Q: The target is a DUF1902 domain-containing protein from Malaciobacter, possibly a single domain of it: MIIFEATIKENGIGGWFLELKDTTSQRVENCEDLKEFSETIEKMGLDYGGHVDEVKWIVDENVPQKHIVEVKEQMAKIQKELFNDSND

The starting binder is an antibody Fv: VH: EVQLVQSGAEVKKPGASVKVSCKASGYISVLLYIHWVRQAPGQGLEWIGGIQPKSGRAVYRRKFQGRVTMTADTSTSTVYMELSSLRSEDTAVYYCARTFFIPYFDVWGQGTLVTVSS VL: DVQVTQSPSSLSASVGDRVTITCRSSQSNQNKRVMFRLSWYLHKPGKAPQLLIYETDSRASGVPDRFSGSGSGTDFTLTISSLQPEDFATYYCMQFYGGTFTFGQGTKVEIK

Computed backbone of the complex, before any changes:
């Protein structure tokens, strides 16, 4: 199984970032937002011919709820943009 | 606000196969999965399996392993579910649904009634 | 195998009633850091299922605020604070675990 871990982490200056880990190769990439995350996982998935079985989402210790909400809002926005654009 | 568009209703005899299509317009991604969920009369929703169209790789619930095949044609943005060795208990409405990023079904097809009768 | 049990299997209620539906999973996700474990769906005869709540308590786009979710571990709850005529439907919880999806058996909400 090809599993990636996406961990929401504090960036140390009052914001957050996403740590994207390939659990097979142990490769790690840091993404500032969901757009960069989406682009990065597409590239990393190519190591497996585009095959990704799961993206496991994890919240790091001491991430405030406000940052979790911000991540969810970006997820909803990207879902809407990527799929609704095909109908424009 | 569309959506997945499925092929029309089917009537089959026991032992036959059925192939249902689901046209999934939009962006192809490693994060996109198309799933099949059915509901038999008087029963709840049941996940059958899912396919990642970008790779063509599918995962099936164990109960259906060996009887179900899912395929994708990225040139037409269409996925297919074929269920073989049909039995009367396979009579159901079959839905396709998608996940993207997150494992919840945010977009569903309209459903396809498959009736298996002698 | 994950098993997901809803309670009650059916209920009768009047417009304006507060309705509570529970969902229990045989598989506890004790690591509270792992996200996106449970969602709730509405299903009416002749229509496709509709996502209501994801990530335990987040409303999907366009879902009225009378719908709310809560819970943790193995026990989860969907609440409709003031039932409306359009809310008569069957409700399902769904758990994602180990790469697979498992629905509860459903709760039918009928008009009294």
């Amino acid at each position: 199984m090809i599993i990636f871990e996406a961990t929401i982490k504090e960036n140390g200056i009052g914001g957050w970032f996403l740590e994207l880990k390939d659990t097979t190769s142990q490769r790690v990439e840091n993404c500032e937002d969901l757009k960069e995350f989406s682009e990065t996982i597409e590239k990393m998935g190519l190591d497996y011919g585009g095959h990704v079985d799961e993206v496991k989402w994890i919240v790091d210790e001491n991430v405030p709820q406000k940052h979790i909400v911000e991540v969810k809002e970006q997820m909803a926005k990207i879902q809407k943009e990527l799929f609704n654009d095909s109908n424009d | 606000e569309v959506q997945l568009v499925q092929s029309g209703a089917e009537v089959k005899k026991p032992g036959a196969s059925v192939k249902v299509s689901c046209k999934a317009s939009g962006y192809i991604s490693v994060l996109l999965y198309i799933h099949w969920v059915r509901q038999a009369p008087g029963q709840g929703l049941e996940w059958i399996g899912g396919i990642q169209p970008k790779s063509g790789r599918a995962v099936y619930r164990r109960k259906f392993q060996g009887r179900v095949t899912m395929t994708a044609d990225t040139s037409t943005s269409t996925v297919y579910m074929e269920l073989s060795s049909l039995r009367s208990e396979d009579t159901a409405v079959y839905y396709c649904a998608r996940t993207f990023f997150i494992p919840y079904f945010d977009v569903w097809g309209q459903g396809t009634l498959v009736t298996v009768s002698s | 195998d994950v098993q997901v049990t809803q309670s009650p299997s059916s209920l009768s209620a009047s417009v304006g009633d507060r309705v509570t539906i529970t969902c229990r999973s045989s598989q506890s996700n004790q690591n509270k850091r792992v996200m996106f474990r449970l969602s709730w769906y509405l299903h009416k005869p002749g229509k496709a299922p509709q996502l209501l709540i994801y990530e335990t308590d987040s409303r999907a786009s366009g879902v009225p605020d009378r719908f709310s979710g809560s819970g943790s571990g193995t026990d989860f709850t969907l609440t409709i604070s003031s039932l409306q005529p359009e809310d008569f439907a069957t409700y399902y919880c769904m758990q994602f675990y180990g790469g697979t999806f498992t629905f509860g058996q459903g709760t039918k909400v009928e008009i009294k």

Where does it sit?

A: It is modelled against the strand around W57, the loop around H51, and helices bearing E42, K72, M75, Q79 and F83. All structures and outcomes here are predictions, with no affinity measurements behind them. Binder residues are marked HC (heavy chain) or LC (light chain), numbered sequentially along each chain; unmarked residues are the target's.

Q: With the start as the current lead, what does the first trial, HC S29->Y + HC S55->Q, do?

A: It ranks lower. HC Y29 trades a hydrogen bond to E42 for one to the S38 backbone. HC Q55 reaches the G49 backbone, but nearby HC Q52 loses its bond to V52. Either mutation could be responsible.

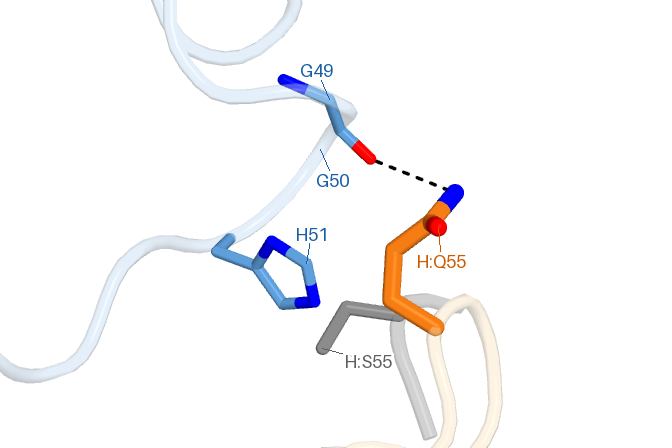
HC S55->Q beside G49, G50 and H51, with the old side chain gray, the new one orange and target residues blue. Here and below, any dashes link polar atoms that lie close in one sampled model; the discussion ignores those that don't recur across predictions.

Q: And HC F101->L?

A: A predicted gain, and it becomes the current lead. This CDR-H3 residue keeps its backbone bond to W57 and its contacts with L34 and F37, while exchanging I78 for packing against W57 and M75. The smaller leucine may fit this hydrophobic patch better.

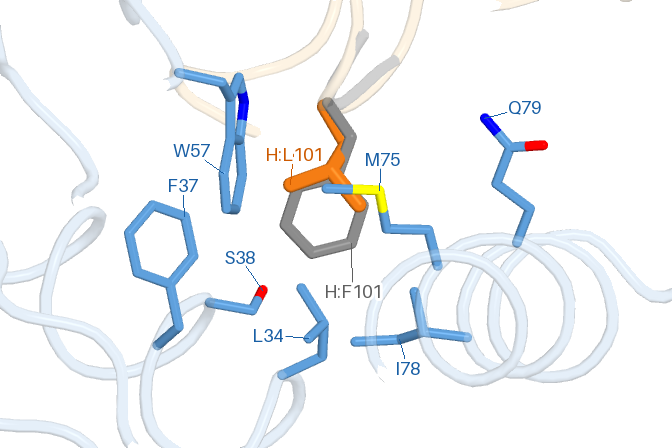
HC F101->L among L34, F37, W57, M75 and I78.

Q: What about HC Y27->F + HC S29->G, in CDR-H1?

A: The pair is predicted to be harmful. HC F27 leaves L82 and F83, and glycine lacks the hydroxyl that bonded to E42. Both losses plausibly loosen the loop's hold.

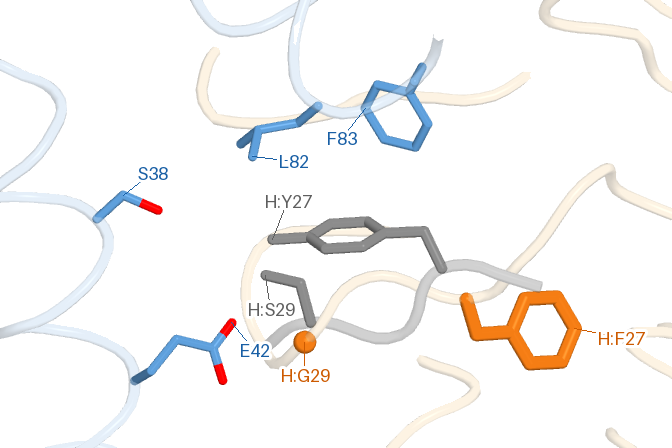
HC Y27->F + HC S29->G near E42, L82 and F83.

Q: How does HC R57->E + LC D57->N fare?

A: It ranks far lower. HC E57 still lies against H51, and LC N57 still only grazes K72, so the contacts don't explain it. Charge reversal near the acidic D53 is one possibility.

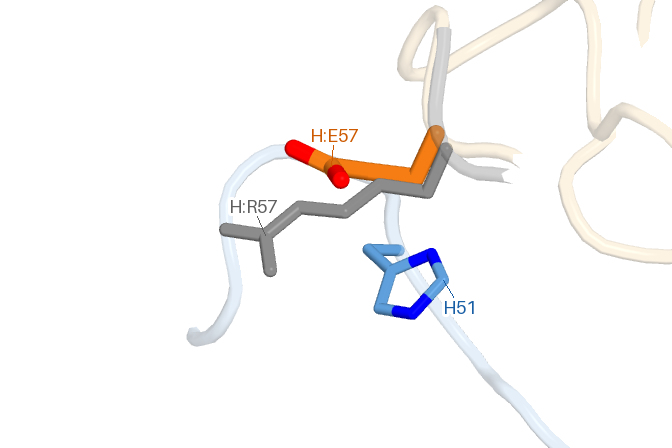
HC R57->E beside H51.

Q: And LC G98->D, in CDR-L3?

A: It is predicted to be harmless, but is not carried forward. Glycine made no lasting contact, and aspartate merely brushes E54.

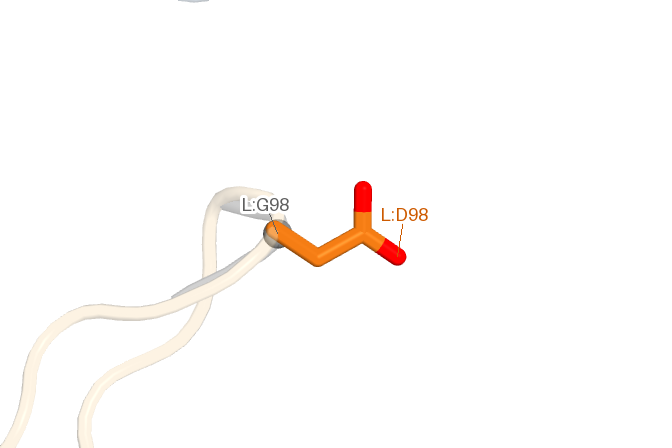
LC G98->D, with no target residue close enough to draw.

Q: What happens with LC M35->Y?

A: A large predicted loss. In CDR-L1, methionine nestles against I8, W57 and V59 while its backbone pairs with W57. With tyrosine, the binder cannot be placed reliably, perhaps because a rigid ring cannot fit where a flexible chain does.

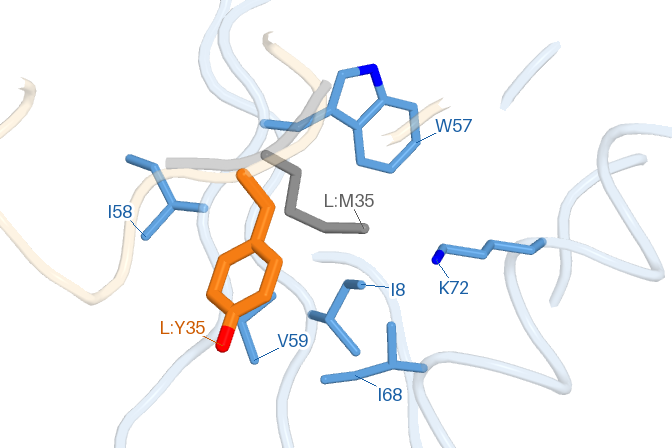
LC M35->Y among I8, W57 and V59.

Q: And LC E55->V, in CDR-L2?

A: It is predicted to be very damaging. Valine still touches K72 but offers no opposite charge, which may matter beside a lysine. Contacts with I8, L34 and I41 also drop away elsewhere.

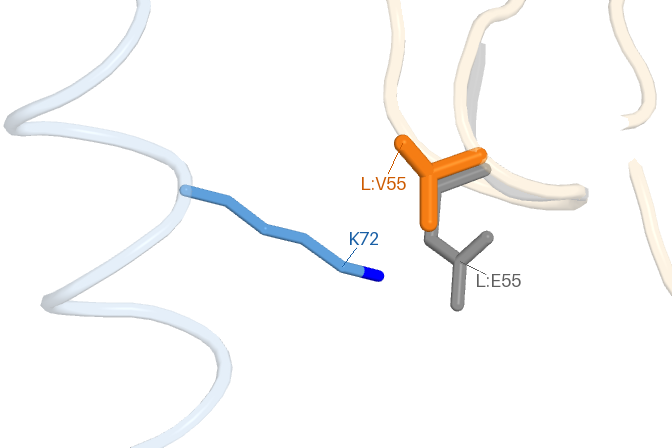
LC E55->V beside K72.

Q: What of HC I102->T + LC G98->D?

A: This ranks higher, and both mutations enter the current lead. HC T102 preserves the packing against W57 and M75 and adds a hydrogen bond to Q79. LC D98 makes no stable contact and was neutral alone, so threonine probably supplies the gain.

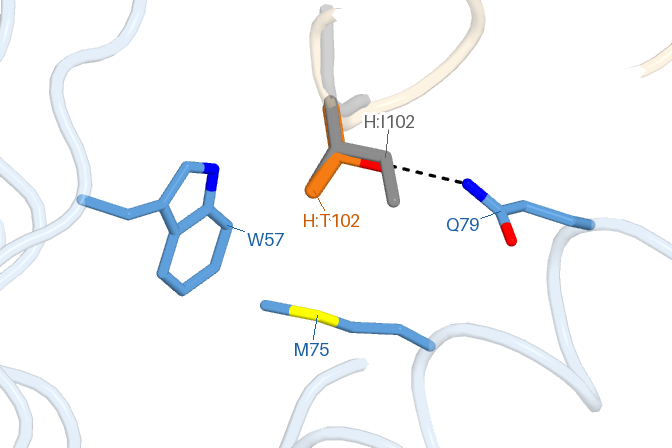
HC I102->T with W57, M75 and Q79.

Q: How about HC L101->F + LC M35->L?

A: That ranks much lower. HC F101 gives up M75 for I78 and Q79, while LC L35 keeps its backbone pairing but loses I8. Phenylalanine already ranked below leucine at HC 101, though this trial cannot divide the blame.

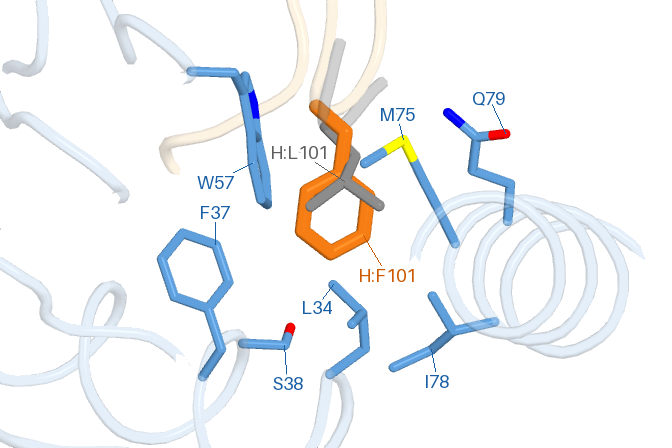
HC L101->F among W57, M75, I78 and Q79.

Q: And HC Q52->I + LC Y54->W?

A: A predicted loss. In CDR-H2, isoleucine cannot make glutamine's hydrogen bonds to the G50 and V52 backbones. The framework tryptophan rests on K72, which tyrosine only skimmed. Neither mutation is isolated.

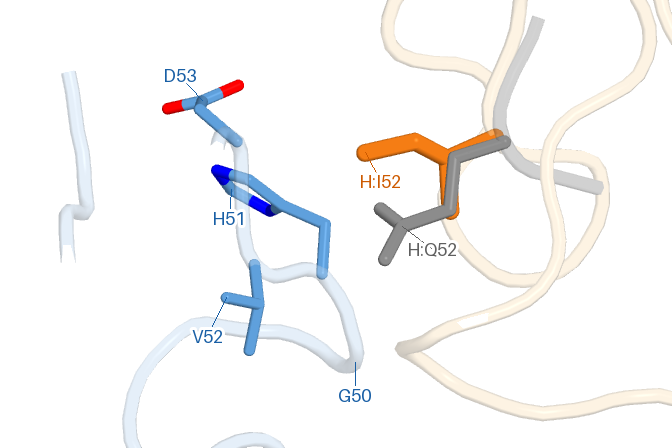
HC Q52->I beside G50, H51 and V52.

Q: What does HC S55->R + LC M35->F do?

A: It is predicted to be very harmful. These positions previously met H51 and the patch around W57, but the variant has no dependable placement to interpret. The result echoes the earlier aromatic at LC 35, although arginine may contribute.

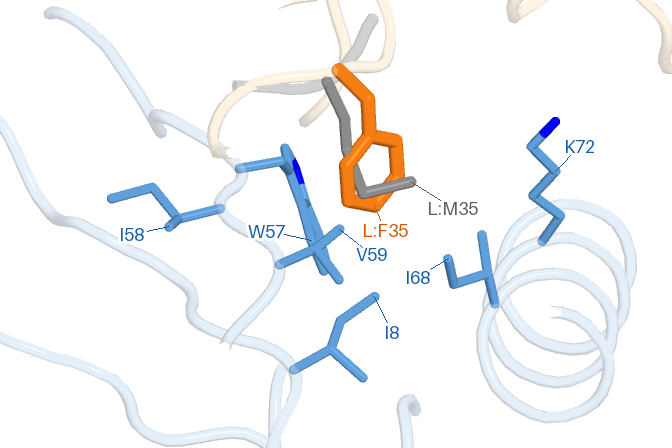
LC M35->F among I8, W57 and V59.

Q: And HC L101->I + LC R33->L?

A: It ranks far below the current lead. HC I101 keeps W57 but loses L34, F37 and M75, perhaps because it branches closer to the backbone. LC L33 retains its backbone pairing with V59 but forfeits the salt bridge to E61.

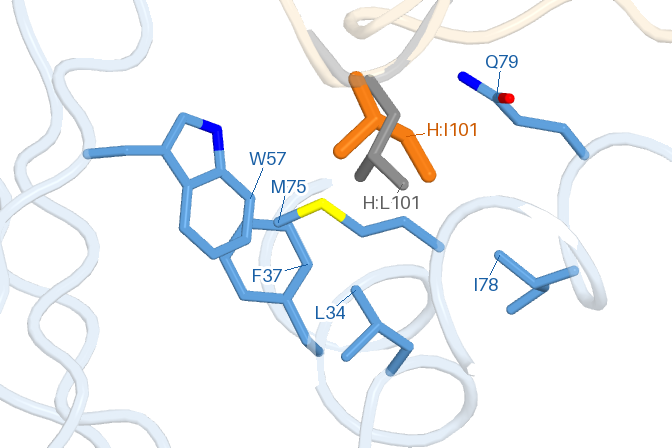
HC L101->I among L34, F37, W57 and M75.

Q: What about HC Q52->N + LC R33->K?

A: The pair is predicted to be tolerated, leaving the current lead unchanged. The shorter HC N52 touches H51 without bonding to G50 or V52, and LC K33 keeps only the V59 backbone pairing. Those glutamine bonds and the E61 salt bridge therefore look dispensable, so their loss alone probably doesn't explain the earlier drops.

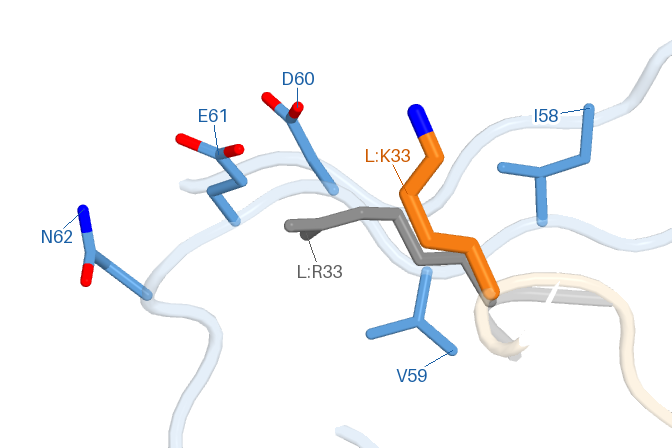
LC R33->K near V59 and E61.

Q: And HC L31->T + HC Q52->N?

A: Together they are predicted to be advantageous, and both join the current lead. HC T31 keeps I41 but releases S38, and HC N52 again touches only H51. HC V30 gains G45, H51 and a backbone pairing with V52, although HC L101 loses some packing. The smaller side chains may let CDR-H1 settle closer, but neither is tested alone.

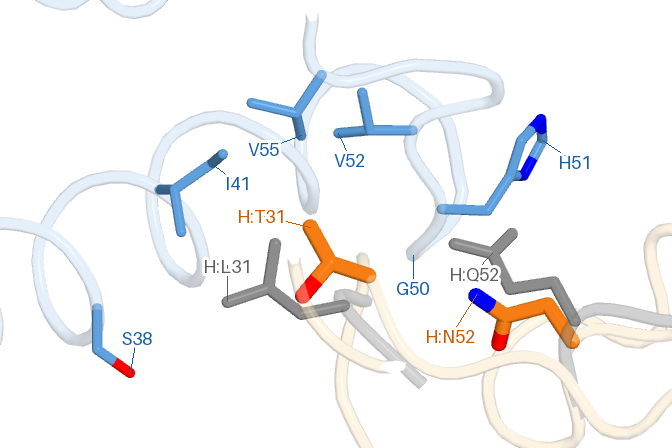
HC L31->T + HC Q52->N near S38, I41, H51 and V52.

Q: How does LC G99->R do?

A: It ranks about level and is not kept. Arginine lies against M1, D53 and E54, where glycine scarcely reached the target, yet the extra contact brings no predicted benefit.

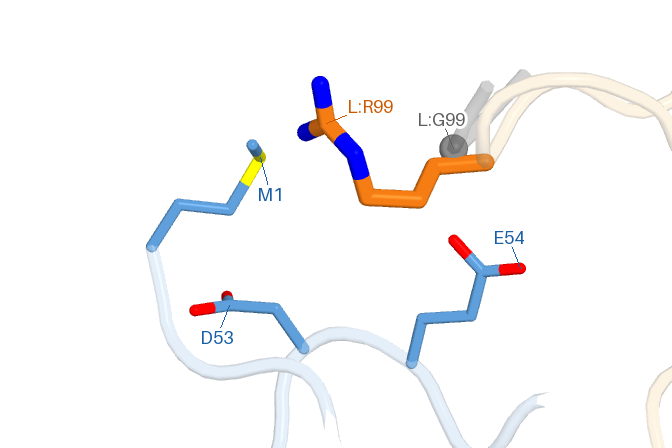
LC G99->R with M1, D53 and E54.

Q: Which design is best overall?

A: The one carrying HC L31->T + HC Q52->N + HC F101->L + HC I102->T + LC G98->D. It ranks far above the start, with a confidently predicted interface: VH: EVQLVQSGAEVKKPGASVKVSCKASGYISVTLYIHWVRQAPGQGLEWIGGINPKSGRAVYRRKFQGRVTMTADTSTSTVYMELSSLRSEDTAVYYCARTFLTPYFDVWGQGTLVTVSS VL: DVQVTQSPSSLSASVGDRVTITCRSSQSNQNKRVMFRLSWYLHKPGKAPQLLIYETDSRASGVPDRFSGSGSGTDFTLTISSLQPEDFATYYCMQFYDGTFTFGQGTKVEIK

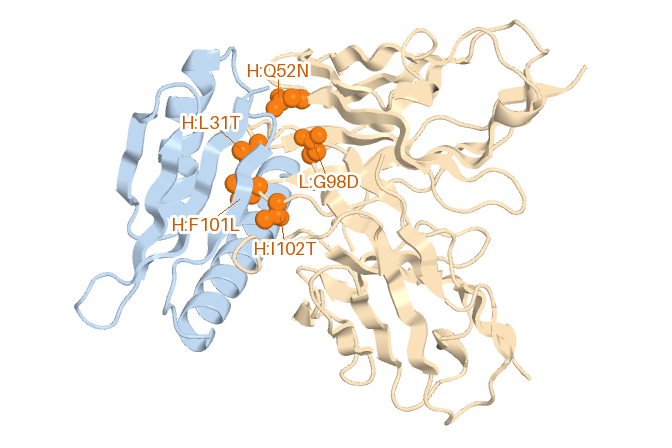
The final complex, with the target pale blue, the binder pale orange and side chains that differ from the start as orange spheres.

Q: What does this target want from a binder?

A: The predictions favor backbone pairing along the V52 to V59 stretch, through HC V30, LC M35 and LC R33, with well-fitted side chains around it. They prefer flexible methionine at LC 35 and leucine at HC 101 near W57 and M75. At HC 102 they favor threonine, which can both pack and bond to Q79. Small polar residues at HC 31 and HC 52 do well together. The best design also retains HC S29 bonding to E42, HC Y27 against L82, and acidic LC E55 beside K72.

They disfavor aromatics at LC 35 and valine at LC 55. Isoleucine at HC 52 or HC 101 and glutamate at HC 57 are suspect too, though seen only in paired mutations. Simply adding contacts from CDR-L3 brings no predicted gain.